# A helical minibinder against a CBS domain-containing protein

The surface that this binder covers is mostly helical, with exposed isoleucines, leucines and tyrosines lying among a few charged side chains. It belongs to a CBS domain-containing protein from Bacillota, and the binder is a 94-residue miniprotein. Every structure and every effect on binding described here is a computer prediction rather than a measurement.

Target sequence: MNISFFLTPKKDVVCGLVTSTMRQIIEKMEYHRYTAIPLLDEEGKYVGTITEGDLLWKLKADNCYDSKKLENISLRDVPRHITNVPVSIEANIEDLILASTTQNFVPVVDDQGIFIGIIKRSDIITYCYQLIEGQGLMGKKTSLRAGA

Starting binder sequence: SREERYKRVKKLFEGLSKEEIEELRNALKPFAEKVKKAKEEDIENLKELFAEQIKKQDIRKFSDNAKLVILFMIAALPRRDIEQLKIMAEFILQ

This is the structural model for those sequences.
């Protein structure tokens, strides 16, 4: 099975750039209610994940709560503690499932490391339900005869 | 390879709590016991048994991690990967 079936493409993904400011990302993550987003470099390569925790600890470390000062801090300068592990667009479904056991989303990259998009754990789990239904395991009359 | 299958399955089950493994065992014990003794030619019978066992469950009540293991098993059935299924059965039954 081709994992591109599950893909949320890059154009539909909220990302951070290493050149983005903390203010920009804090506002973006607050608006979208995201706790973690992919971080890309200037070439569009996936370089890691930036989290609310990373931002919080940077604010605490710098003792900086002034929004004007947050315009001067780029994400390149924010230490990251947890990074979602990407899969290749050529990966098999088993590798995707393994990655999703520890990650709410799985970054997808090409063979050059260029970010293509993400796959959400929730979409994989929804597919589990649909696959079972499509194989006749649920929802068919002959499988669940109500002819008591 | 066999070694690669074992590493992948081990990693999958290391992410599960004892309660989540028990959830899978309660749902799939007859299937897992059949898999241990199965050969590749038994795959169609195993698909039918898996379907019967899963139909008895309200899959919405499974934890997300248990659902991912079920999907991992579903991926192996059409590929006829009996070796992977046997490794998974060992982890379920212990």
């Amino acid at each position: 099975m081709n994992i591109s079936f599950f893909l949320t493409p890059k154009k539909d993904v909220v990302c951070g750039l290493v050149t983005s400011t903390m203010r920009q990302i804090i506002e973006k993550m607050e608006y979208h209610r995201y706790t973690a987003i992919p971080l890309l470099d200037e070439e569009g390569k996936y370089v890691g994940t930036i989290t609310e925790g990373d931002l919080l600890w940077k604010l605490k470390a710098d003792n900086c709560y002034d929004s004007k000062k947050l315009e001067n801090i780029s994400l390149r300068d924010v230490p990251r503690h947890i990074t979602n592990v990407p899969v290749s667009i050529e990966a098999n479904i088993e590798d995707l499932i393994l990655a999703s056991t520890t990650q709410n989303f799985v970054p997808v990259v090409d063979d050059q490391g260029i970010f293509i998009g993400i796959i959400k754990r929730s979409d994989i789990i929804t597919y589990c339900y649909q696959l079972i239904e499509g194989q006749g395991l649920m929802g068919k009359k002959t499988s669940l005869r109500a002819g008591a | 390879s066999r070694e690669e299958r074992y590493k992948r399955v081990k990693k999958l089950f290391e992410g599960l709590s004892k309660e989540e493994i028990e959830e899978l065992r309660n749902a799939l014990k007859p299937f897992a016991e059949k898999v241990k003794k199965a050969k590749e030619e038994d795959i169609e019978n195993l698909k039918e048994l898996f379907a019967e066992q899963i139909k008895k469950q309200d899959i919405r009540k499974f934890s997300d991690n248990a659902k991912l293991v079920i999907l991992f098993m579903i991926a192996a059935l059409p590929r006829r990967d009996i070796e992977q299924l046997k490794i998974m059965a060992e982890f379920i039954l212990q």

The site draws mainly on two stretches of the target, N92 to T102 and R121 to M138. Helix 4 of the starting binder spans both, placing L68, L71, F72 and I74 against them. Binder helix 1 meets target L98 and its neighbours, while helix 3 reaches target I132 and L137.

Each trial makes one or more substitutions in the current lead, initially the starting binder, and only a variant that improves on the lead replaces it.

## Trial 1: K55R/D64P

The predicted effect of K55R/D64P on binding is to weaken it. In the lead, K55 of helix 3 rests on target L137 and D64 of helix 4 on target I125, but the variant cannot be placed reliably. Arginine keeps the charge at 55, whereas proline removes a charge and constrains the backbone at 64. Either could be responsible, and neither is kept.

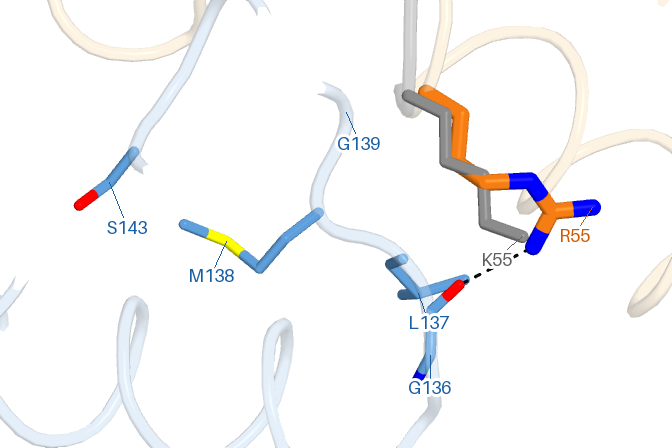
K55R beside target G136, L137 and M138, with the old side chain in gray, the new one in orange and target residues in blue. The close-ups each come from a single predicted structure, whose polar contacts are dashed; the discussion ignores those that don't recur across predictions.

## Trial 2: D64S/R79E

Against the target, the D64S/R79E form is predicted to perform far worse than the current lead. Binder R79, on helix 4, makes a salt bridge with target E94, so glutamate would set one negative charge against another. Repulsion is a plausible cause, although no dependable complex emerges and serine also alters the side chain facing target I125.

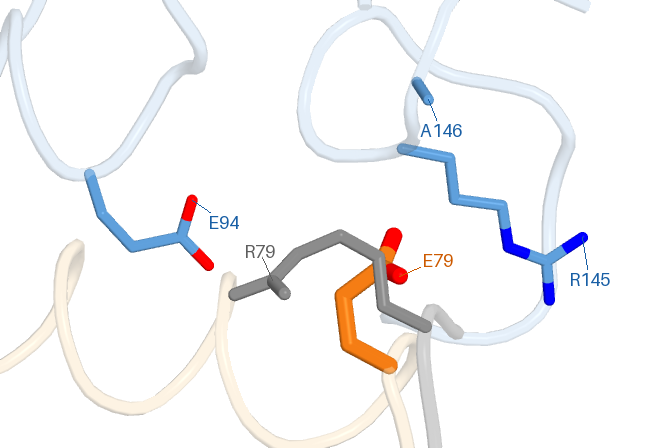
R79E with target E94, R145 and A146.

## Trial 3: D64E

Incorporating D64E is expected to boost affinity. Like aspartate, glutamate lies against target I125, but it also forms a salt bridge with target R121. One extra methylene apparently brings the same charge within reach of a partner. This variant becomes the current lead.

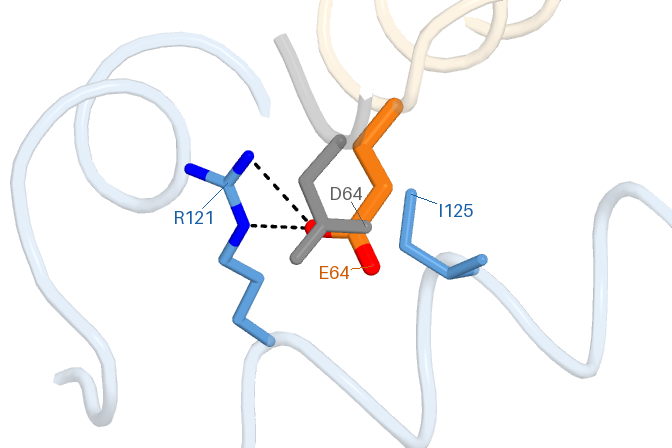
D64E with target R121 and I125.

## Trial 4: F72G

If the binder takes on F72G, its modelled engagement with the target is severely impaired. The ring of F72 projects from helix 4 onto target E94 and I97, and without it the binder finds no clear placement. Glycine probably both empties that space and loosens the helix.

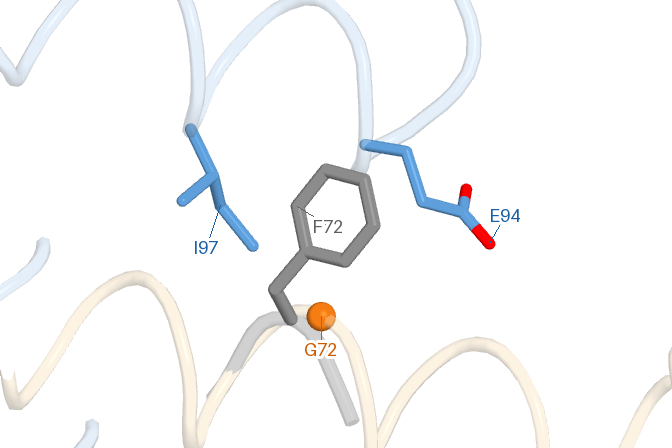
F72G, overlaid on the earlier design's pose, with target E94 and I97.

## Trial 5: G15V

The G15V variant is predicted to bind about as strongly as the current lead. G15, in binder helix 1, has no lasting contact with the target, whereas valine reaches target T101. This small addition brings no evident benefit, and the lead retains glycine.

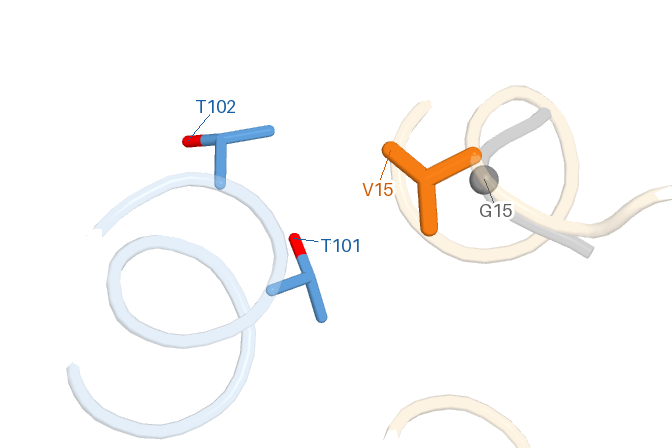
G15V with target T101 and T102.

## Trial 6: L12Q

What L12Q does to predicted binding is weaken it greatly. L12 of helix 1 lies against target L98, a pairing that shields two leucines from water. Glutamine is similar in size, but its amide needs hydrogen-bond partners that a leucine side chain cannot supply. That mismatch may explain why the variant has no well-defined binding mode.

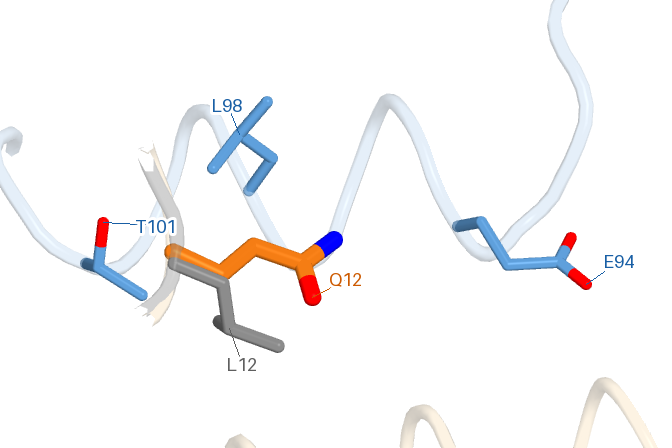
L12Q, superimposed on the earlier design's pose, with target E94, L98 and T101.

## Trial 7: K11I/L68S/F72W

The K11I/L68S/F72W form performs far worse than the current lead in the prediction. Binder L68 sits among target I97, T101, I124 and I125, joining the two stretches of the site. Serine would leave much of this space unfilled, while tryptophan might crowd target E94 and I97. K11I also changes a contact with target L98, and with the variant's placement uncertain, the loss cannot be apportioned.

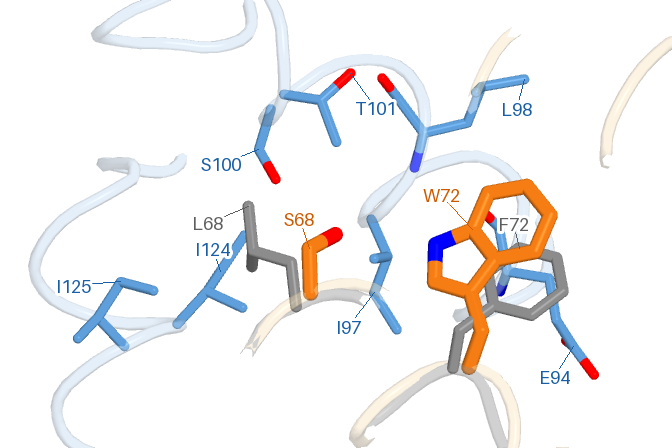
L68S/F72W, laid onto the earlier design's pose, with target E94, I97, T101, I124 and I125.

## Trial 8: A75L/R79L

Incorporating A75L/R79L leaves computed affinity essentially unaltered. On binder helix 4, leucine at 75 touches target I93 as alanine does, while leucine at 79 gives up the salt bridge to target E94 and finds no replacement. Either the bridge is dispensable or the added bulk at 75 offsets its loss. The lead is unchanged.

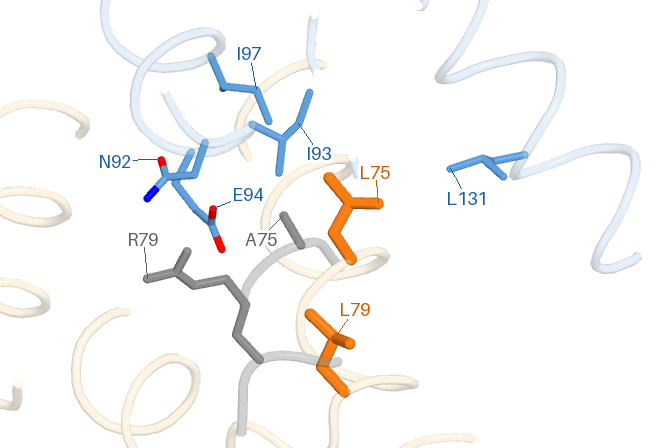
A75L/R79L with target N92, I93, E94, I97 and L131.

## Trial 9: L12Q/I54M

With L12Q/I54M, the binder's engagement is expected to be greatly impaired. The substitutions affect the contact of L12 with target L98 and those of I54, in helix 3, with target I132 and L137. No trustworthy complex results. Since L12Q alone already causes a large loss, the trial says little about methionine at 54.

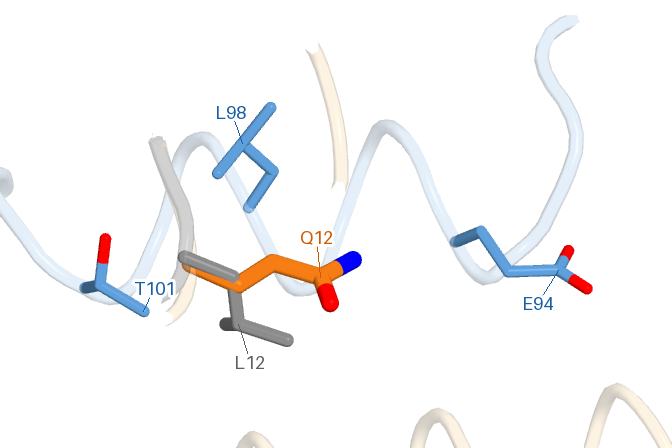
L12Q, set on the earlier design's pose, near target E94, L98 and T101.

## Trial 10: K11N/I59N/L68S

The K11N/I59N/L68S variant is predicted to bind much less strongly. In the lead, K11 leans on target L98, the loop residue I59 on target I132, and L68 on the cluster around target I97 and I124. All three become small polar residues, and the binder's position is left unresolved. Loss of nonpolar surface is a likely cause.

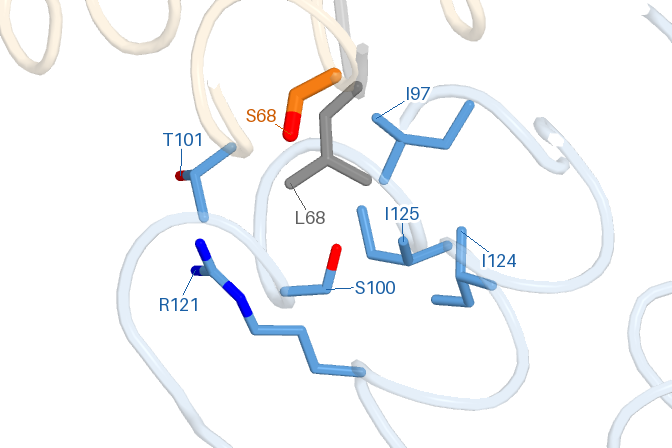
L68S, overlaid on the earlier design's pose, with target I97, T101, I124 and I125.

## Trial 11: L68E/F72K

The computed effect of L68E/F72K is to weaken binding sharply. L68 and F72 lie a turn apart on binder helix 4, and both cover target I97. Charged replacements would have to shed water to occupy this largely nonpolar patch, which may be why no convincing arrangement appears, even with target E94 near the lysine.

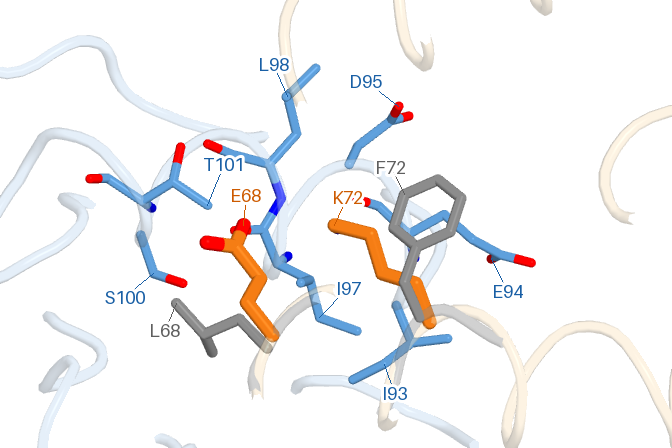
L68E/F72K, superimposed on the earlier design's pose, with target E94, I97 and T101.

## Trial 12: A51R

Against the target, the A51R form is modelled to perform on a par with the current lead. A51 of helix 3 only grazes target L137, and arginine makes no persistent contact. The long side chain can presumably stay in solvent at little cost. It is not carried forward.

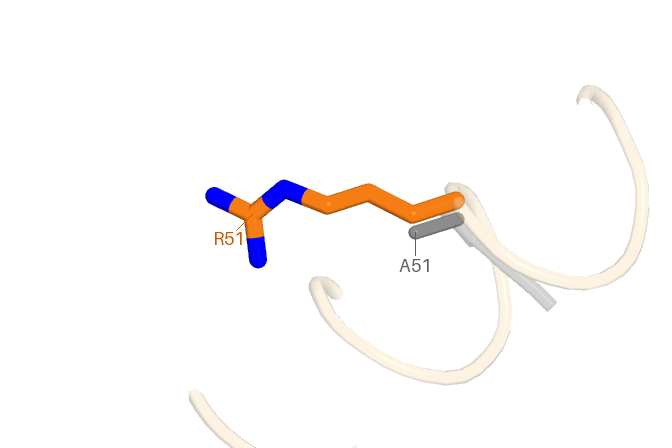
A51R, with no target residue close enough to be drawn.

## Trial 13: R60I/L68I

Incorporating R60I/L68I is predicted to reduce affinity greatly. The binder's loop residue R60 rests on target Y129, and L68 fits among target I97, T101, I124 and I125. Isoleucine keeps position 68 nonpolar but branches closer to the backbone, so shape may matter here. The variant's contacts cannot be read reliably, however, and R60I may contribute.

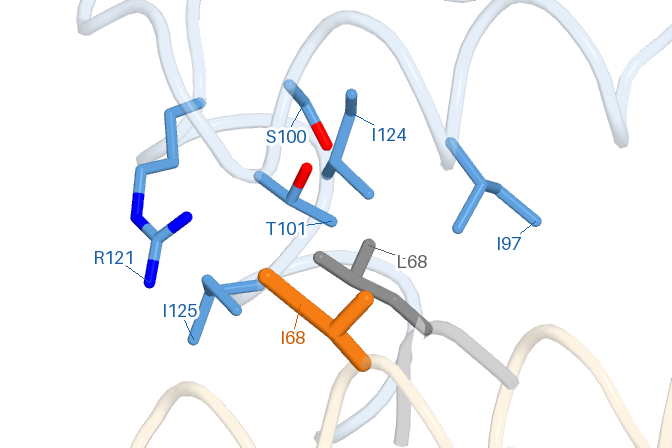
L68I with target I97, S100, T101, R121, I124 and I125.

## Trial 14: G15V/E40P/P78K

If the binder takes on G15V/E40P/P78K, its predicted engagement is greatly enhanced. V15 again meets target T101, and position 40, in helix 3, has no stable target contact before or after. On helix 4, K78 brushes target M1, Y127 and L137, where proline has no regular partner. Meanwhile binder K67 loses its hydrogen bond and packing with target Y129.

These contacts do not explain so large a gain. G15V alone is neutral, which suggests a role for the other substitutions or for the combination, perhaps through the effect of proline on helix shape. All three enter the current lead alongside D64E.

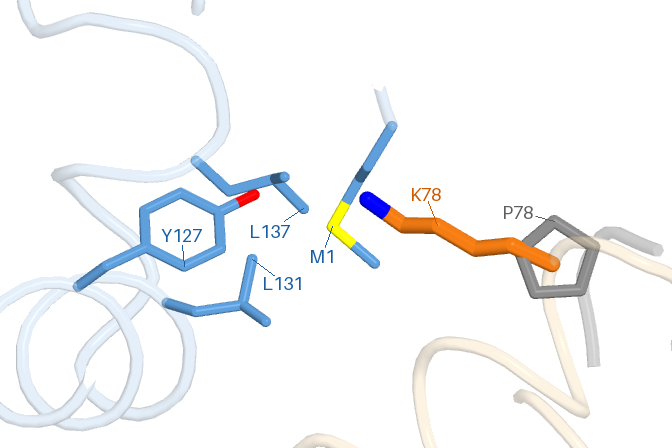
P78K with target M1, Y127, L131 and L137.

## Trial 15: L71P/A75S/R79M

The L71P/A75S/R79M variant is expected to bind less strongly. Proline at 71 keeps leucine's contacts with target I97 and C128 but exchanges Y127 for I124. Serine at 75 hydrogen-bonds to target E94, which alanine simply touches in this lead, and methionine at 79 forfeits the salt bridge to that residue.

Elsewhere, binder R8 gains contact with target L98, and binder N65 with target T101, including a hydrogen bond to its backbone. Binder L12, however, leaves target L98, and binder E64 leaves target R121 and I125. A proline within helix 4 could cause such a shift, though its effect is not isolated.

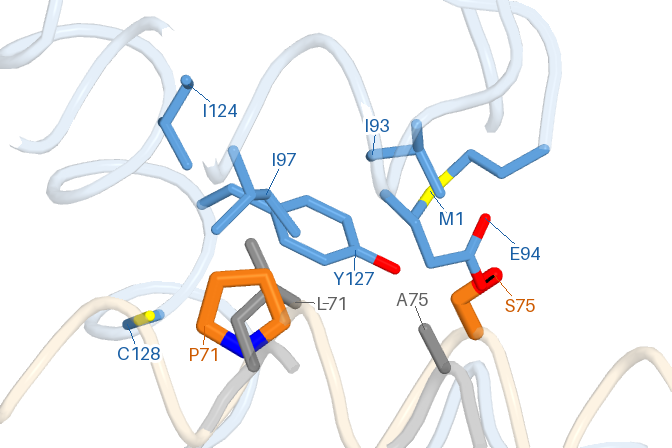
L71P/A75S with target E94, I97, I124, Y127 and C128.

## Trial 16: E64L/L68K/F72L

What E64L/L68K/F72L does to modelled binding is weaken it severely. Leucine at 64 cannot form the salt bridge with target R121, lysine at 68 brings a charge to target I97, I124 and I125, and leucine at 72 offers target E94 and I97 less surface than the ring does. Any of these could account for the lack of a credible bound structure.

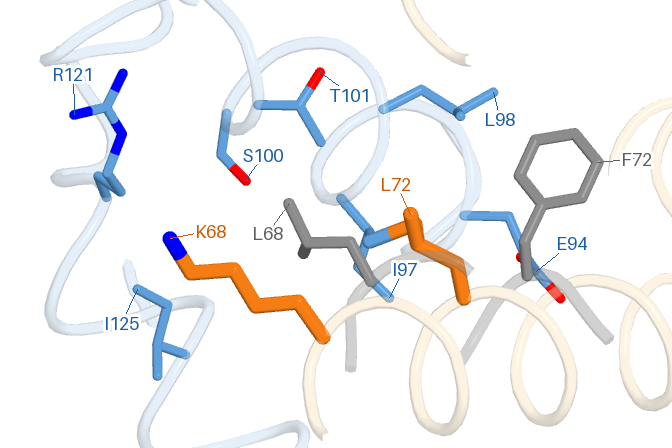
L68K/F72L with target E94, I97, T101, R121 and I125.

## Trial 17: R60D/L68I

The R60D/L68I form is predicted to perform far worse than the current lead. Aspartate at 60 stays against target Y129 and adds a hydrogen bond to it. Isoleucine at 68 retains target I125 but loses I97, S100, T101 and I124. Both variants carrying L68I thus fare badly, which points to a need for leucine's shape, although both also replace binder R60.

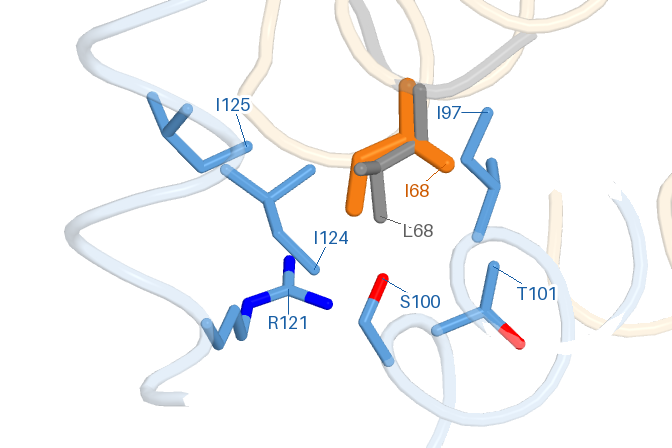
L68I shown with target I97, S100, T101, I124 and I125.

## Trial 18: K67M/A75I

Incorporating K67M/A75I boosts predicted affinity. On binder helix 4, K67 lies against target I125 and C128, whereas methionine lies against C128 and Y129. At 75, alanine's contact with target E94 gives way to isoleucine's with target I93, and binder E48 also gains contact with target M138. Better matching of nonpolar surfaces is a reasonable explanation, though neither substitution can be credited alone. Both are kept.

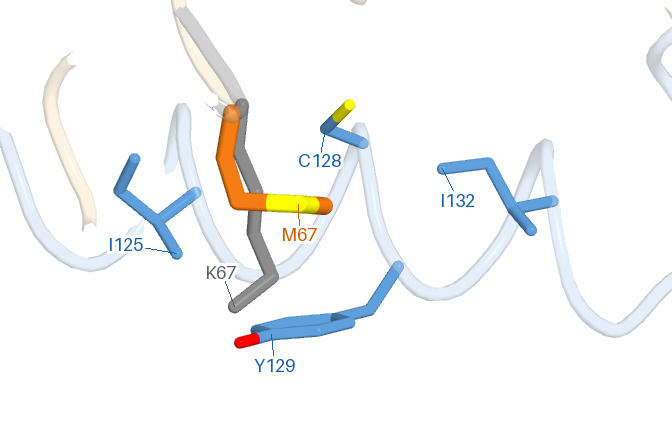
K67M with target I125, C128, Y129 and I132.

## The design with G15V/E40P/D64E/K67M/A75I/P78K

The best design overall combines the substitutions of trials 3, 14 and 18. It is predicted to bind far better than the starting binder, and its interface is modelled with confidence.

Final binder sequence: SREERYKRVKKLFEVLSKEEIEELRNALKPFAEKVKKAKPEDIENLKELFAEQIKKQDIRKFSENAMLVILFMIIALKRRDIEQLKIMAEFILQ

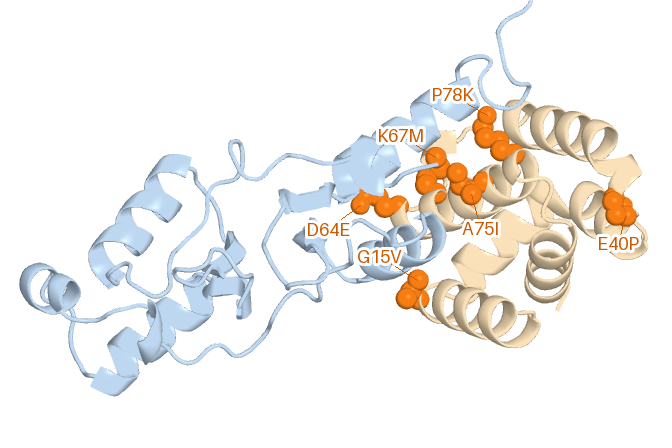
The whole final complex, with the target in pale blue, the binder in pale orange and side chains that differ from the start as orange spheres.

## What this target wants from a binder

The predictions favor a nonpolar face on binder helix 4, centred on leucine at 68 against target I97, S100, T101, I124 and I125. Beside it, binder F72 covers target E94 and I97, while binder M67, L71, I74 and I75 extend the face over target I93, Y127, C128, Y129 and L131. Helix 1 supplies leucine at 12 for target L98. Single substitutions support the importance of L12 and F72; the evidence for L68 is consistent but comes only from combinations.

Around this core, the favored design pairs opposite charges: binder E64 with target R121, binder R8 with target D95, and binder R79 with target E94. Only glutamate at 64 shows an isolated benefit, and R79 can give way to leucine when A75L accompanies it. Binder V15, P40 and K78 are favored as a group, with K78 hydrogen-bonding to the backbone of target G136 in the final model.

The predictions disfavor glutamine at binder position 12, glycine at 72, and variants with polar, charged or differently branched side chains at 68. More tentatively, they argue against proline at 64 or 71 and a negative charge at 79.